# Tuning a nanobody against a DUF503 protein

The target is a bacterial DUF503 domain-containing protein: MAKMVILIGKIRVRLPYVHSLKEKRKTVKTLTARIIRHHGASVREVGAQELLQMMEIGFSLTTLSEMEARDMVYRIEQTIWNTIESEGELIKYETQCILPKVREN

The starting binder is a nanobody of 119 residues: QVQLVESGGGLVQAGGSLRLSCGASGTTSGIRYMGWYRQASGKQRELVASIFRDGNTNYADSVKGRFTISRDNAKNTVYLQMNSLKPEDTAVYYCKANQLLSGDVDPYWGQGTQVTVSS

A model of the two together, with the target as the first chain:
């Protein structure tokens, strides 16, 4: 029987070369789209909206085990670095597995 | 609390090869990303190649097919094999490691090693 494990995470990235809200929104869109496309996660900007040189992104996705969730944490980290490694710095990457309780019939 | 020590730079003729090494010491737990960057005189530092702990790699377009990054996880050492060197590869090469502990990410840089490719 498949086990439902929800992976949630929060990402904070410093963007030292961004000097306008337009440039920031482009970078946020690029990172979020890649996380969605490559991993099937739900992704949104969750903080730092008024800071030009900081972005804060939250994500969640369903996995079938704690081991799969751990692998996905690693894969998402690779996507973050591959997206930003020439122009930004990952400064926080916090994740949690949630094992939801559901009623049995 | 991570120290990075680079070696292997030097002077080489165009078409030649060099192998760079970077060893990490100190408190090295949580280092899953390592890479090589370079900075030519008067230019911004640019990514050359990167490698994750599982061996997954990324390369700048300008070095694909000529450079190979690899790592020895037991020694916490990353290598850059540079073949078919061109004068355009002349730069200071820097090792970088990122340490992720308890959700915090800290970058560490080496002091750099000069690579000079003559015609």
């Amino acid at each position: 029987m498949a086990k439902m494990v929800i992976l949630i995470g929060k990402i904070r990235v410093r963007l030292p070369y961004v000097h306008s809200l337009k440039e920031k929104r482009k970078t946020v869109k690029t990172l979020t789209a890649r996380i969605i496309r490559h991993h099937g996660a739900s992704v949104r900007e969750v903080g730092a909206q008024e800071l030009l040189q900081m972005m804060e992104i939250g994500f969640s996705l369903t996995t079938l085990s704690e081991m799969e969730a751990r692998d996905m944490v690693y894969r998402i980290e690779q996507t973050i670095w591959n997206t930003i490694e020439s122009e930004g710095e990952l400064i926080k990457y916090e994740t949690q597995c949630i094992l939801p309780k559901v009623r049995e019939n | 609390q991570v120290q990075l020590v680079e070696s292997g730079g030097g002077l080489v003729q165009a078409g030649g090869s060099l192998r760079l090494s970077c060893g990490a010491s100190g408190t090295t737990s949580g280092i899953r990303y390592m890479g090589w960057y370079r900075q030519a005189s008067g230019k911004q530092r640019e990514l050359v190649a990167s490698i994750f702990r599982d061996g997954n790699t990324n390369y700048a377009d300008s070095v694909k097919g000529r450079f190979t990054i690899s790592r020895d996880n037991a020694k916490n050492t990353v290598y850059l094999q540079m073949n078919s060197l061109k004068p355009e590869d002349t730069a200071v090469y820097y090792c970088k490691a990122n340490q992720l502990l308890s959700g915090d990410v800290d970058p560490y840089w080496g002091q750099g090693t000069q690579v000079t490719v003559s015609s």

The target site has a helical part (V73, Y74, E77, Q78, W81, N82 and E85) and a strand running from E89 to E94. Numbering is sequential along each chain and follows no antibody scheme. All structures and binding effects here are computed, not measured.

Each step alters the working design, the best so far, and is compared with it. A swap is carried forward only if it improves the prediction.

## 1. R32L

The binder's R32, in CDR1, lies against target Y74 and forms a salt bridge with E77. With leucine here, predicted binding is much weaker. No reliable pose emerges, probably because a short hydrocarbon side chain cannot pair with the glutamate.

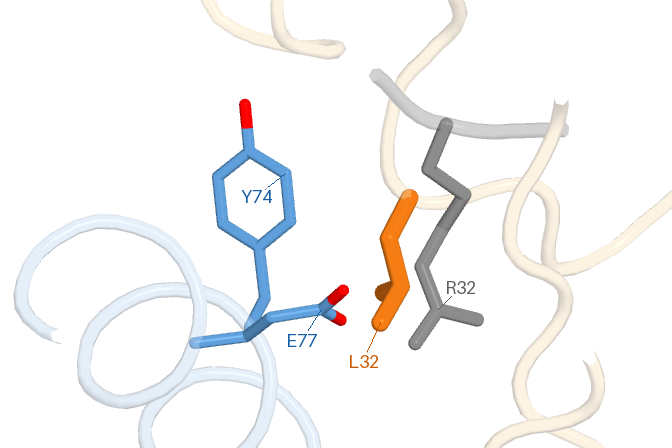
R32L near target Y74 and E77, with the old side chain in gray, the new one in orange and target residues in blue. Dashes in these pictures mark polar contacts in a single prediction; the discussion ignores those that don't recur across predictions.

## 2. V105G

In CDR3, V105 rests on target W81, L90 and I91, and its backbone hydrogen-bonds to that of I91. Glycine comes out far behind in the prediction, and the complex cannot be modelled with confidence. Removing the side chain likely both empties a hydrophobic contact and loosens the backbone pairing.

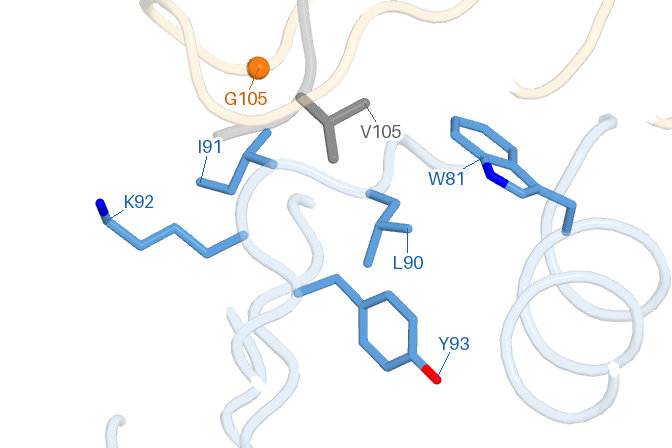
V105G laid onto the earlier pose, with target W81 and L90 through Y93.

## 3. F52Y

The ring of F52, in CDR2, sits among target Y74, E77, Q78 and W81. Tyrosine is predicted to be strongly deleterious. The pose becomes uncertain, which suggests that this spot has no room or no partner for an added hydroxyl.

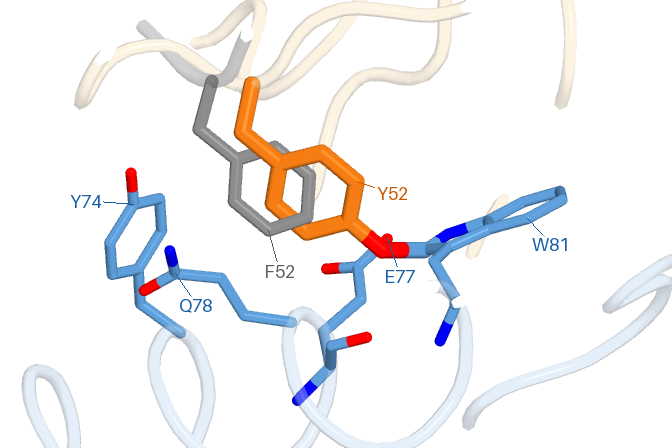
F52Y with target Y74, E77, Q78 and W81.

## 4. D54T

Also in CDR2, D54 hydrogen-bonds to target Y74 and Q78 and leans on Y74. Computed binding goes down with threonine. Only its bond to Q78 remains, while binder F52 and R53 lose contacts with Y74 and K96 loses its salt bridge to E89. The branched side chain may seat the loop differently.

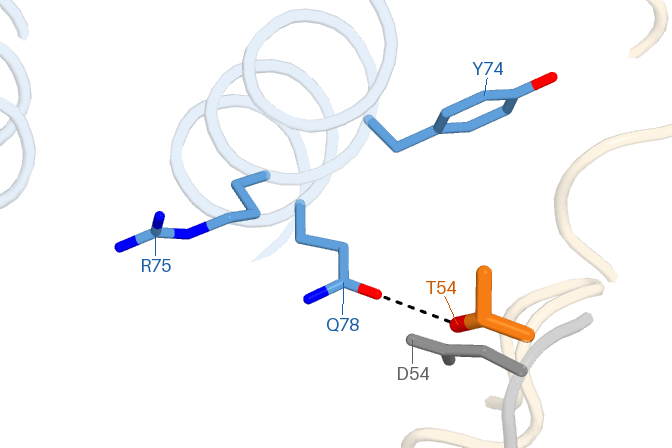
D54T with target Y74, R75 and Q78.

## 5. Y33P

Y33, in CDR1, touches target W81 and hydrogen-bonds to E85. The swap to proline is predicted to be neutral and is not kept. Proline still meets W81 but gives up E85; binder R32 shifts its packing from Y74 to E77, and R53 loses a backbone bond to Y74. The tyrosine's hydrogen bond appears dispensable.

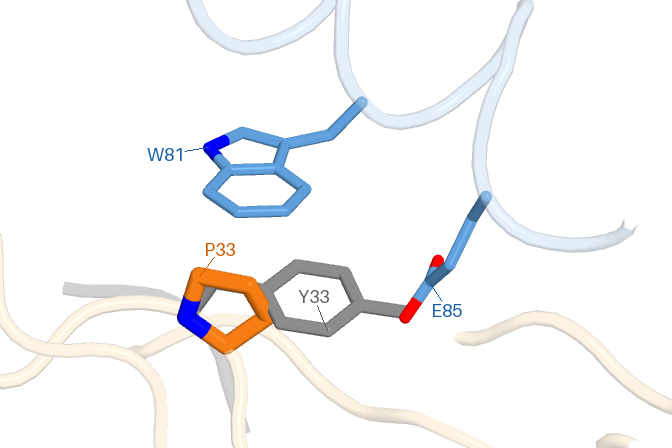
Y33P with target W81 and E85.

## 6. G103M

G103, in CDR3, makes a backbone hydrogen bond with the backbone of target Y93. The methionine variant is predicted to bind far worse and has no dependable pose. Glycine may permit a conformation or a close approach that a bulky residue prevents.

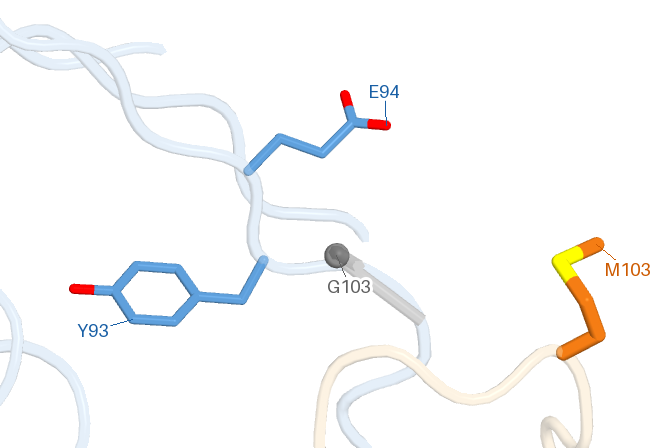
G103M laid onto the earlier pose, with target Y93 and E94.

## 7. S50K

S50, in CDR2, hydrogen-bonds to target E85. Lysine comes out ahead in the prediction, and S50K enters the working design.

K50 forms a salt bridge with E85 and hydrogen-bonds to N82 and the backbone of W81. Its reach and positive charge likely suit this acidic end of the helix. Its neighbours adjust too: R32 now also packs against E77 and W81, F52 trades Y74 for N82, Y33 releases E85, and V105 leaves W81.

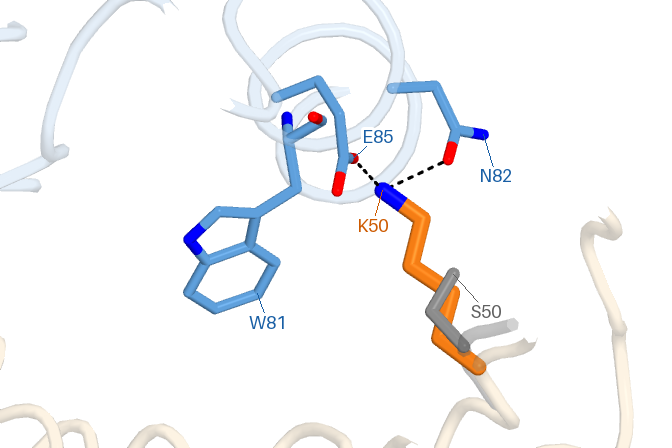
S50K with target W81, N82 and E85.

## 8. R32L

With K50 present, the binder's R32 lies across target Y74, E77 and W81 and retains its salt bridge to E77. Computed binding goes down sharply with leucine. L32 touches only E77, the pose moves, and binder L47 and K50 lose their packing and salt bridge, respectively, with E85. The arginine seems to help position the whole nanobody.

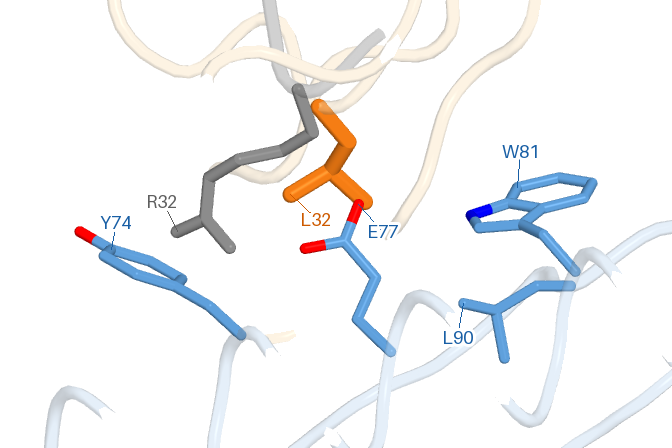
R32L with target Y74, E77, W81 and L90.

## 9. Y33R and R53L

Binder Y33 now only rests on target W81, while R53, in CDR2, packs against and hydrogen-bonds to Y74. Together the swaps are predicted to be beneficial, and both are carried forward.

R33 keeps W81 and adds a salt bridge to E85, while L53 stays against Y74 without the hydrogen bond. In CDR3, N98 gains a hydrogen bond to E89 and V105 reaches K92. More positive charge beside E85 is a plausible reason, but neither swap is tested alone.

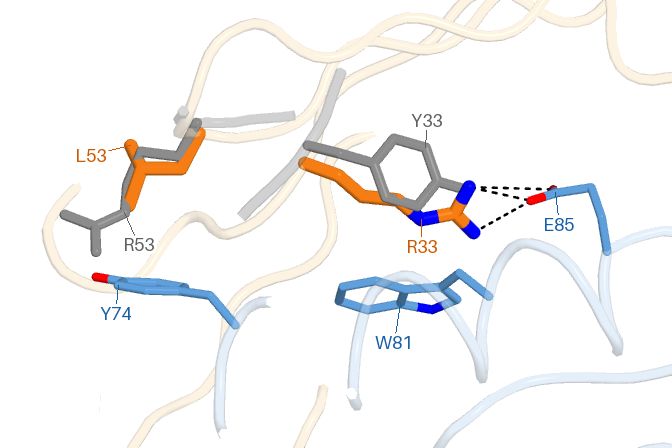
Y33R and R53L with target Y74, W81 and E85.

## 10. L100V

L100, in CDR3, lies against target Y93. Predicted binding is stronger with valine, which joins the working design. V100 only grazes E77, W81 and Y93, so contacts do not explain the gain. A compact, branched side chain may fit the loop better.

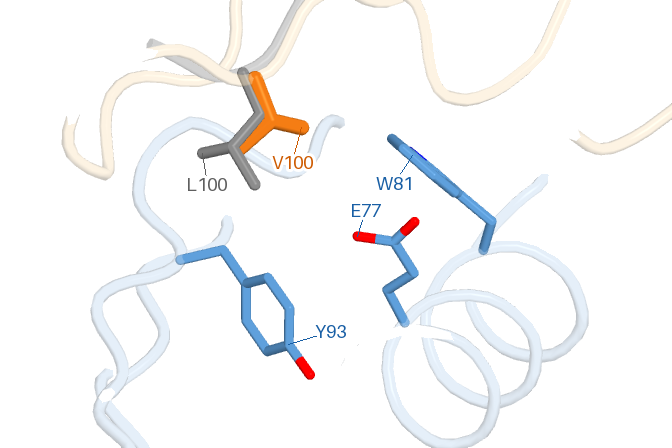
L100V with target E77, W81 and Y93.

## 11. R32T

The binder's R32 still spans target Y74, E77 and W81, with its charge paired to E77. Threonine is predicted to bind much worse. It touches Y74 and E77 and hydrogen-bonds to the latter, but misses W81. A neutral hydrogen bond is apparently a poor substitute for arginine's charge and length.

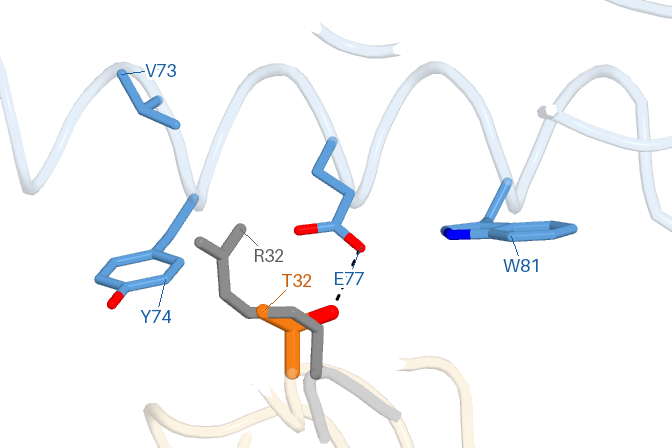
R32T with target V73, Y74, E77 and W81.

## 12. R32K and N98F

Here R32, the partner of target E77, changes along with CDR3's N98, which touches W81 and hydrogen-bonds to E89. The pair comes out far behind in the prediction, with no trustworthy pose. Lysine keeps the charge but lacks arginine's flat guanidinium group, and phenylalanine adds bulk while removing a polar group. Either or both could be responsible.

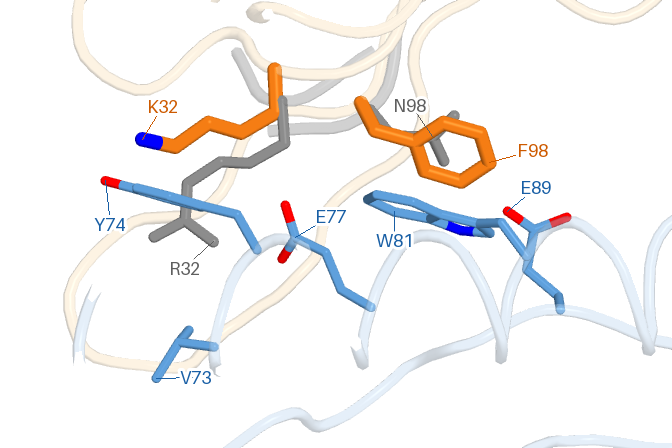
R32K and N98F laid onto the earlier pose, with target V73, Y74, E77, W81 and E89.

## 13. R32F

This swap puts a ring where the binder's R32 meets target Y74, W81 and E77. Predicted binding is far weaker, and the placement is uncertain. Even between aromatic neighbours, a flat side chain seems insufficient without a charge for E77.

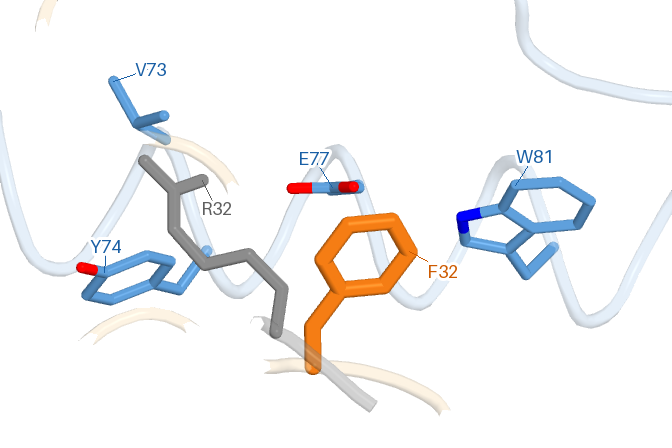
R32F with target V73, Y74, E77 and W81.

## 14. S102R

S102, in CDR3, has no lasting contact with the target. Computed binding is essentially unchanged with arginine, so serine stays. R102 finds no stable partner either, which likely explains why its charge adds nothing.

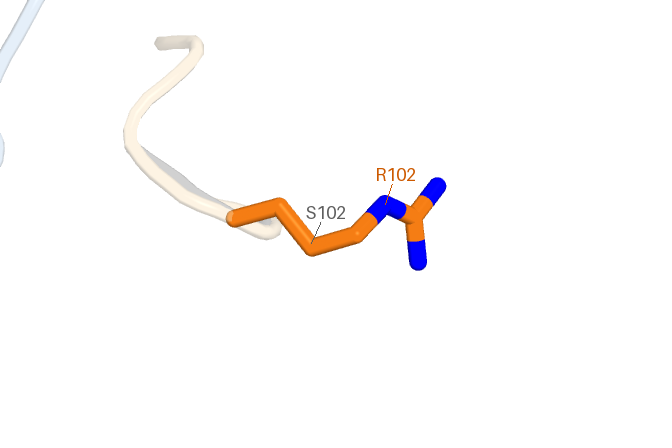
S102R, with no target residue near enough to be drawn.

## 15. D54N and K96H

Binder D54 hydrogen-bonds to target Q78, and K96, in CDR3, forms a salt bridge with E89. The double swap is predicted to be deleterious. N54 keeps Q78, but H96 makes no consistent contact, and N98 also loses its bond to E89. Leaving E89 without these partners is a likely cause, though D54N may contribute.

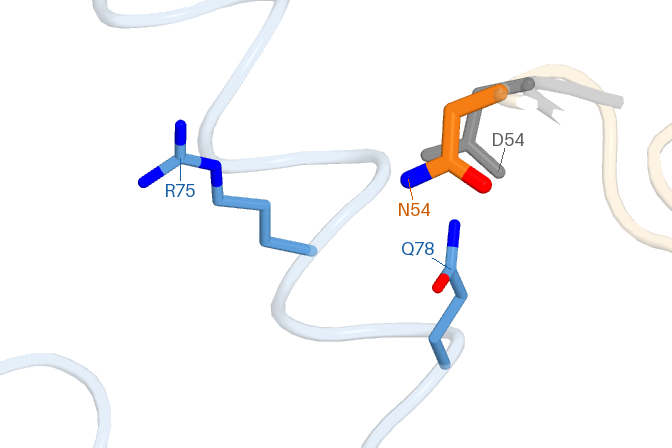
D54N with target R75 and Q78.

## 16. V100A

The binder's V100 brushes target E77, W81 and Y93. With alanine, computed binding goes down steeply. A100 makes no sustained contact, and R32 comes off W81. Valine may buttress the packing around it, with alanine too small and leucine somewhat too large.

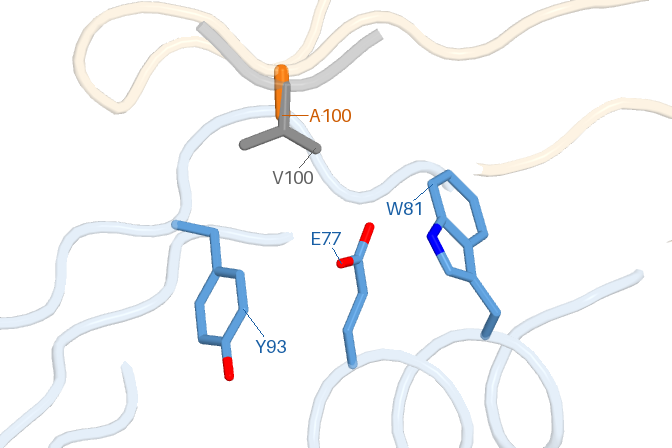
V100A with target E77, W81 and Y93.

## 17. D104E

D104, in CDR3, forms a salt bridge with target K92. Glutamate comes out level in the prediction and is not adopted. It preserves the bridge and adds packing against K92, whose flexible side chain can presumably meet either acid.

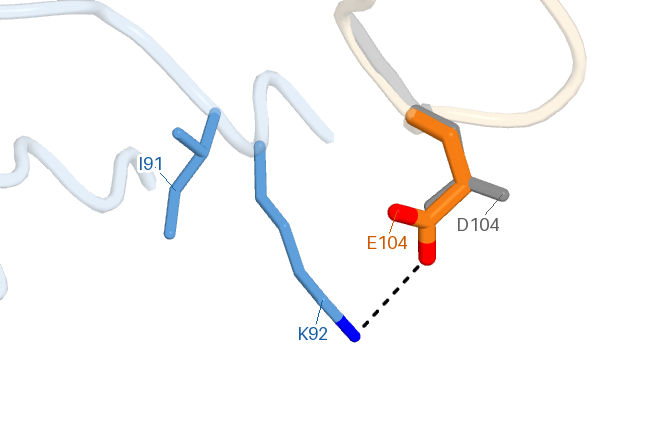
D104E with target I91 and K92.

## 18. F52W

The binder's F52 now rests on target Q78, W81 and N82. Tryptophan is predicted to bind worse. W52 covers Y74, E77, Q78 and W81, and binder L53 and D54 gain hydrogen bonds to Y74, but R32 loses its packing against E77 and W81. The larger ring may crowd the arginine, outweighing the new contacts.

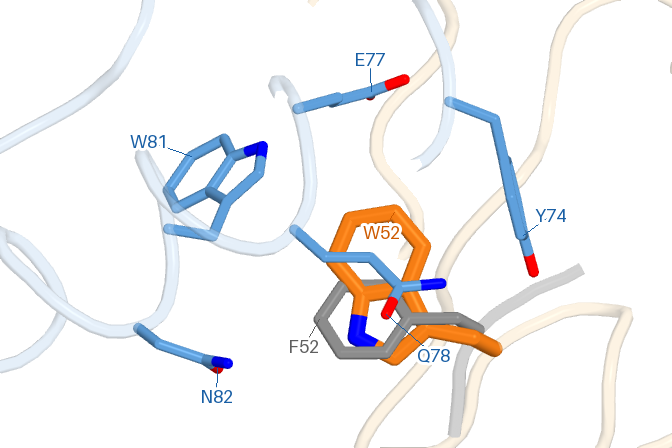
F52W with target Y74, E77, Q78, W81 and N82.

## The final design

The best design overall carries Y33R, S50K, R53L and L100V: QVQLVESGGGLVQAGGSLRLSCGASGTTSGIRRMGWYRQASGKQRELVAKIFLDGNTNYADSVKGRFTISRDNAKNTVYLQMNSLKPEDTAVYYCKANQVLSGDVDPYWGQGTQVTVSS

It is predicted to bind far better than the starting nanobody, and its interface is modelled with confidence.

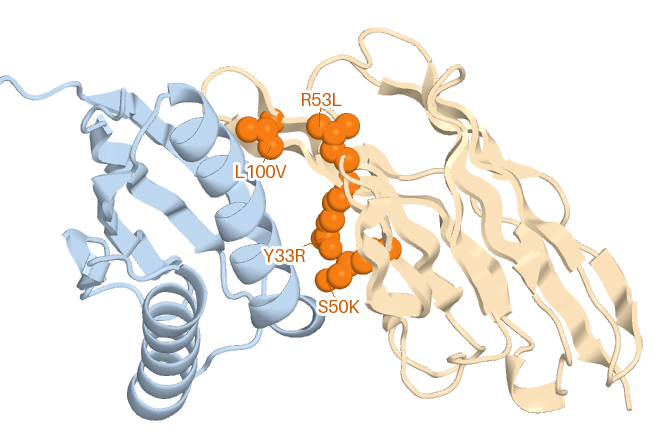
The whole final complex, with the target in pale blue, the binder in pale orange and side chains that differ from the start as orange spheres.

## What this target wants

The predictions favor positive side chains facing the target's glutamates. Binder R32 pairs with E77 while covering Y74 and W81, and every variant that replaces it fares much worse. R33 and K50 engage E85, supported by framework Y37 and L47, while K96 and N98 hold E89.

On the helix, they favor phenylalanine at binder position 52, against Q78, W81 and N82, with D54 and N56 hydrogen-bonding to Q78. Along the strand, they favor G103 and V105 pairing with the backbone of Y93 and I91, and valine's side chain against L90 through K92. Either acid serves at 104, opposite K92, and valine is the best residue tried at 100.

The swaps to avoid, by these predictions, are uncharged residues at 32, larger rings at 52, threonine at 54, bulk at 103, and trimming 100 to alanine or 105 to glycine. Added charge with no partner in reach, as at 102, brings no computed gain.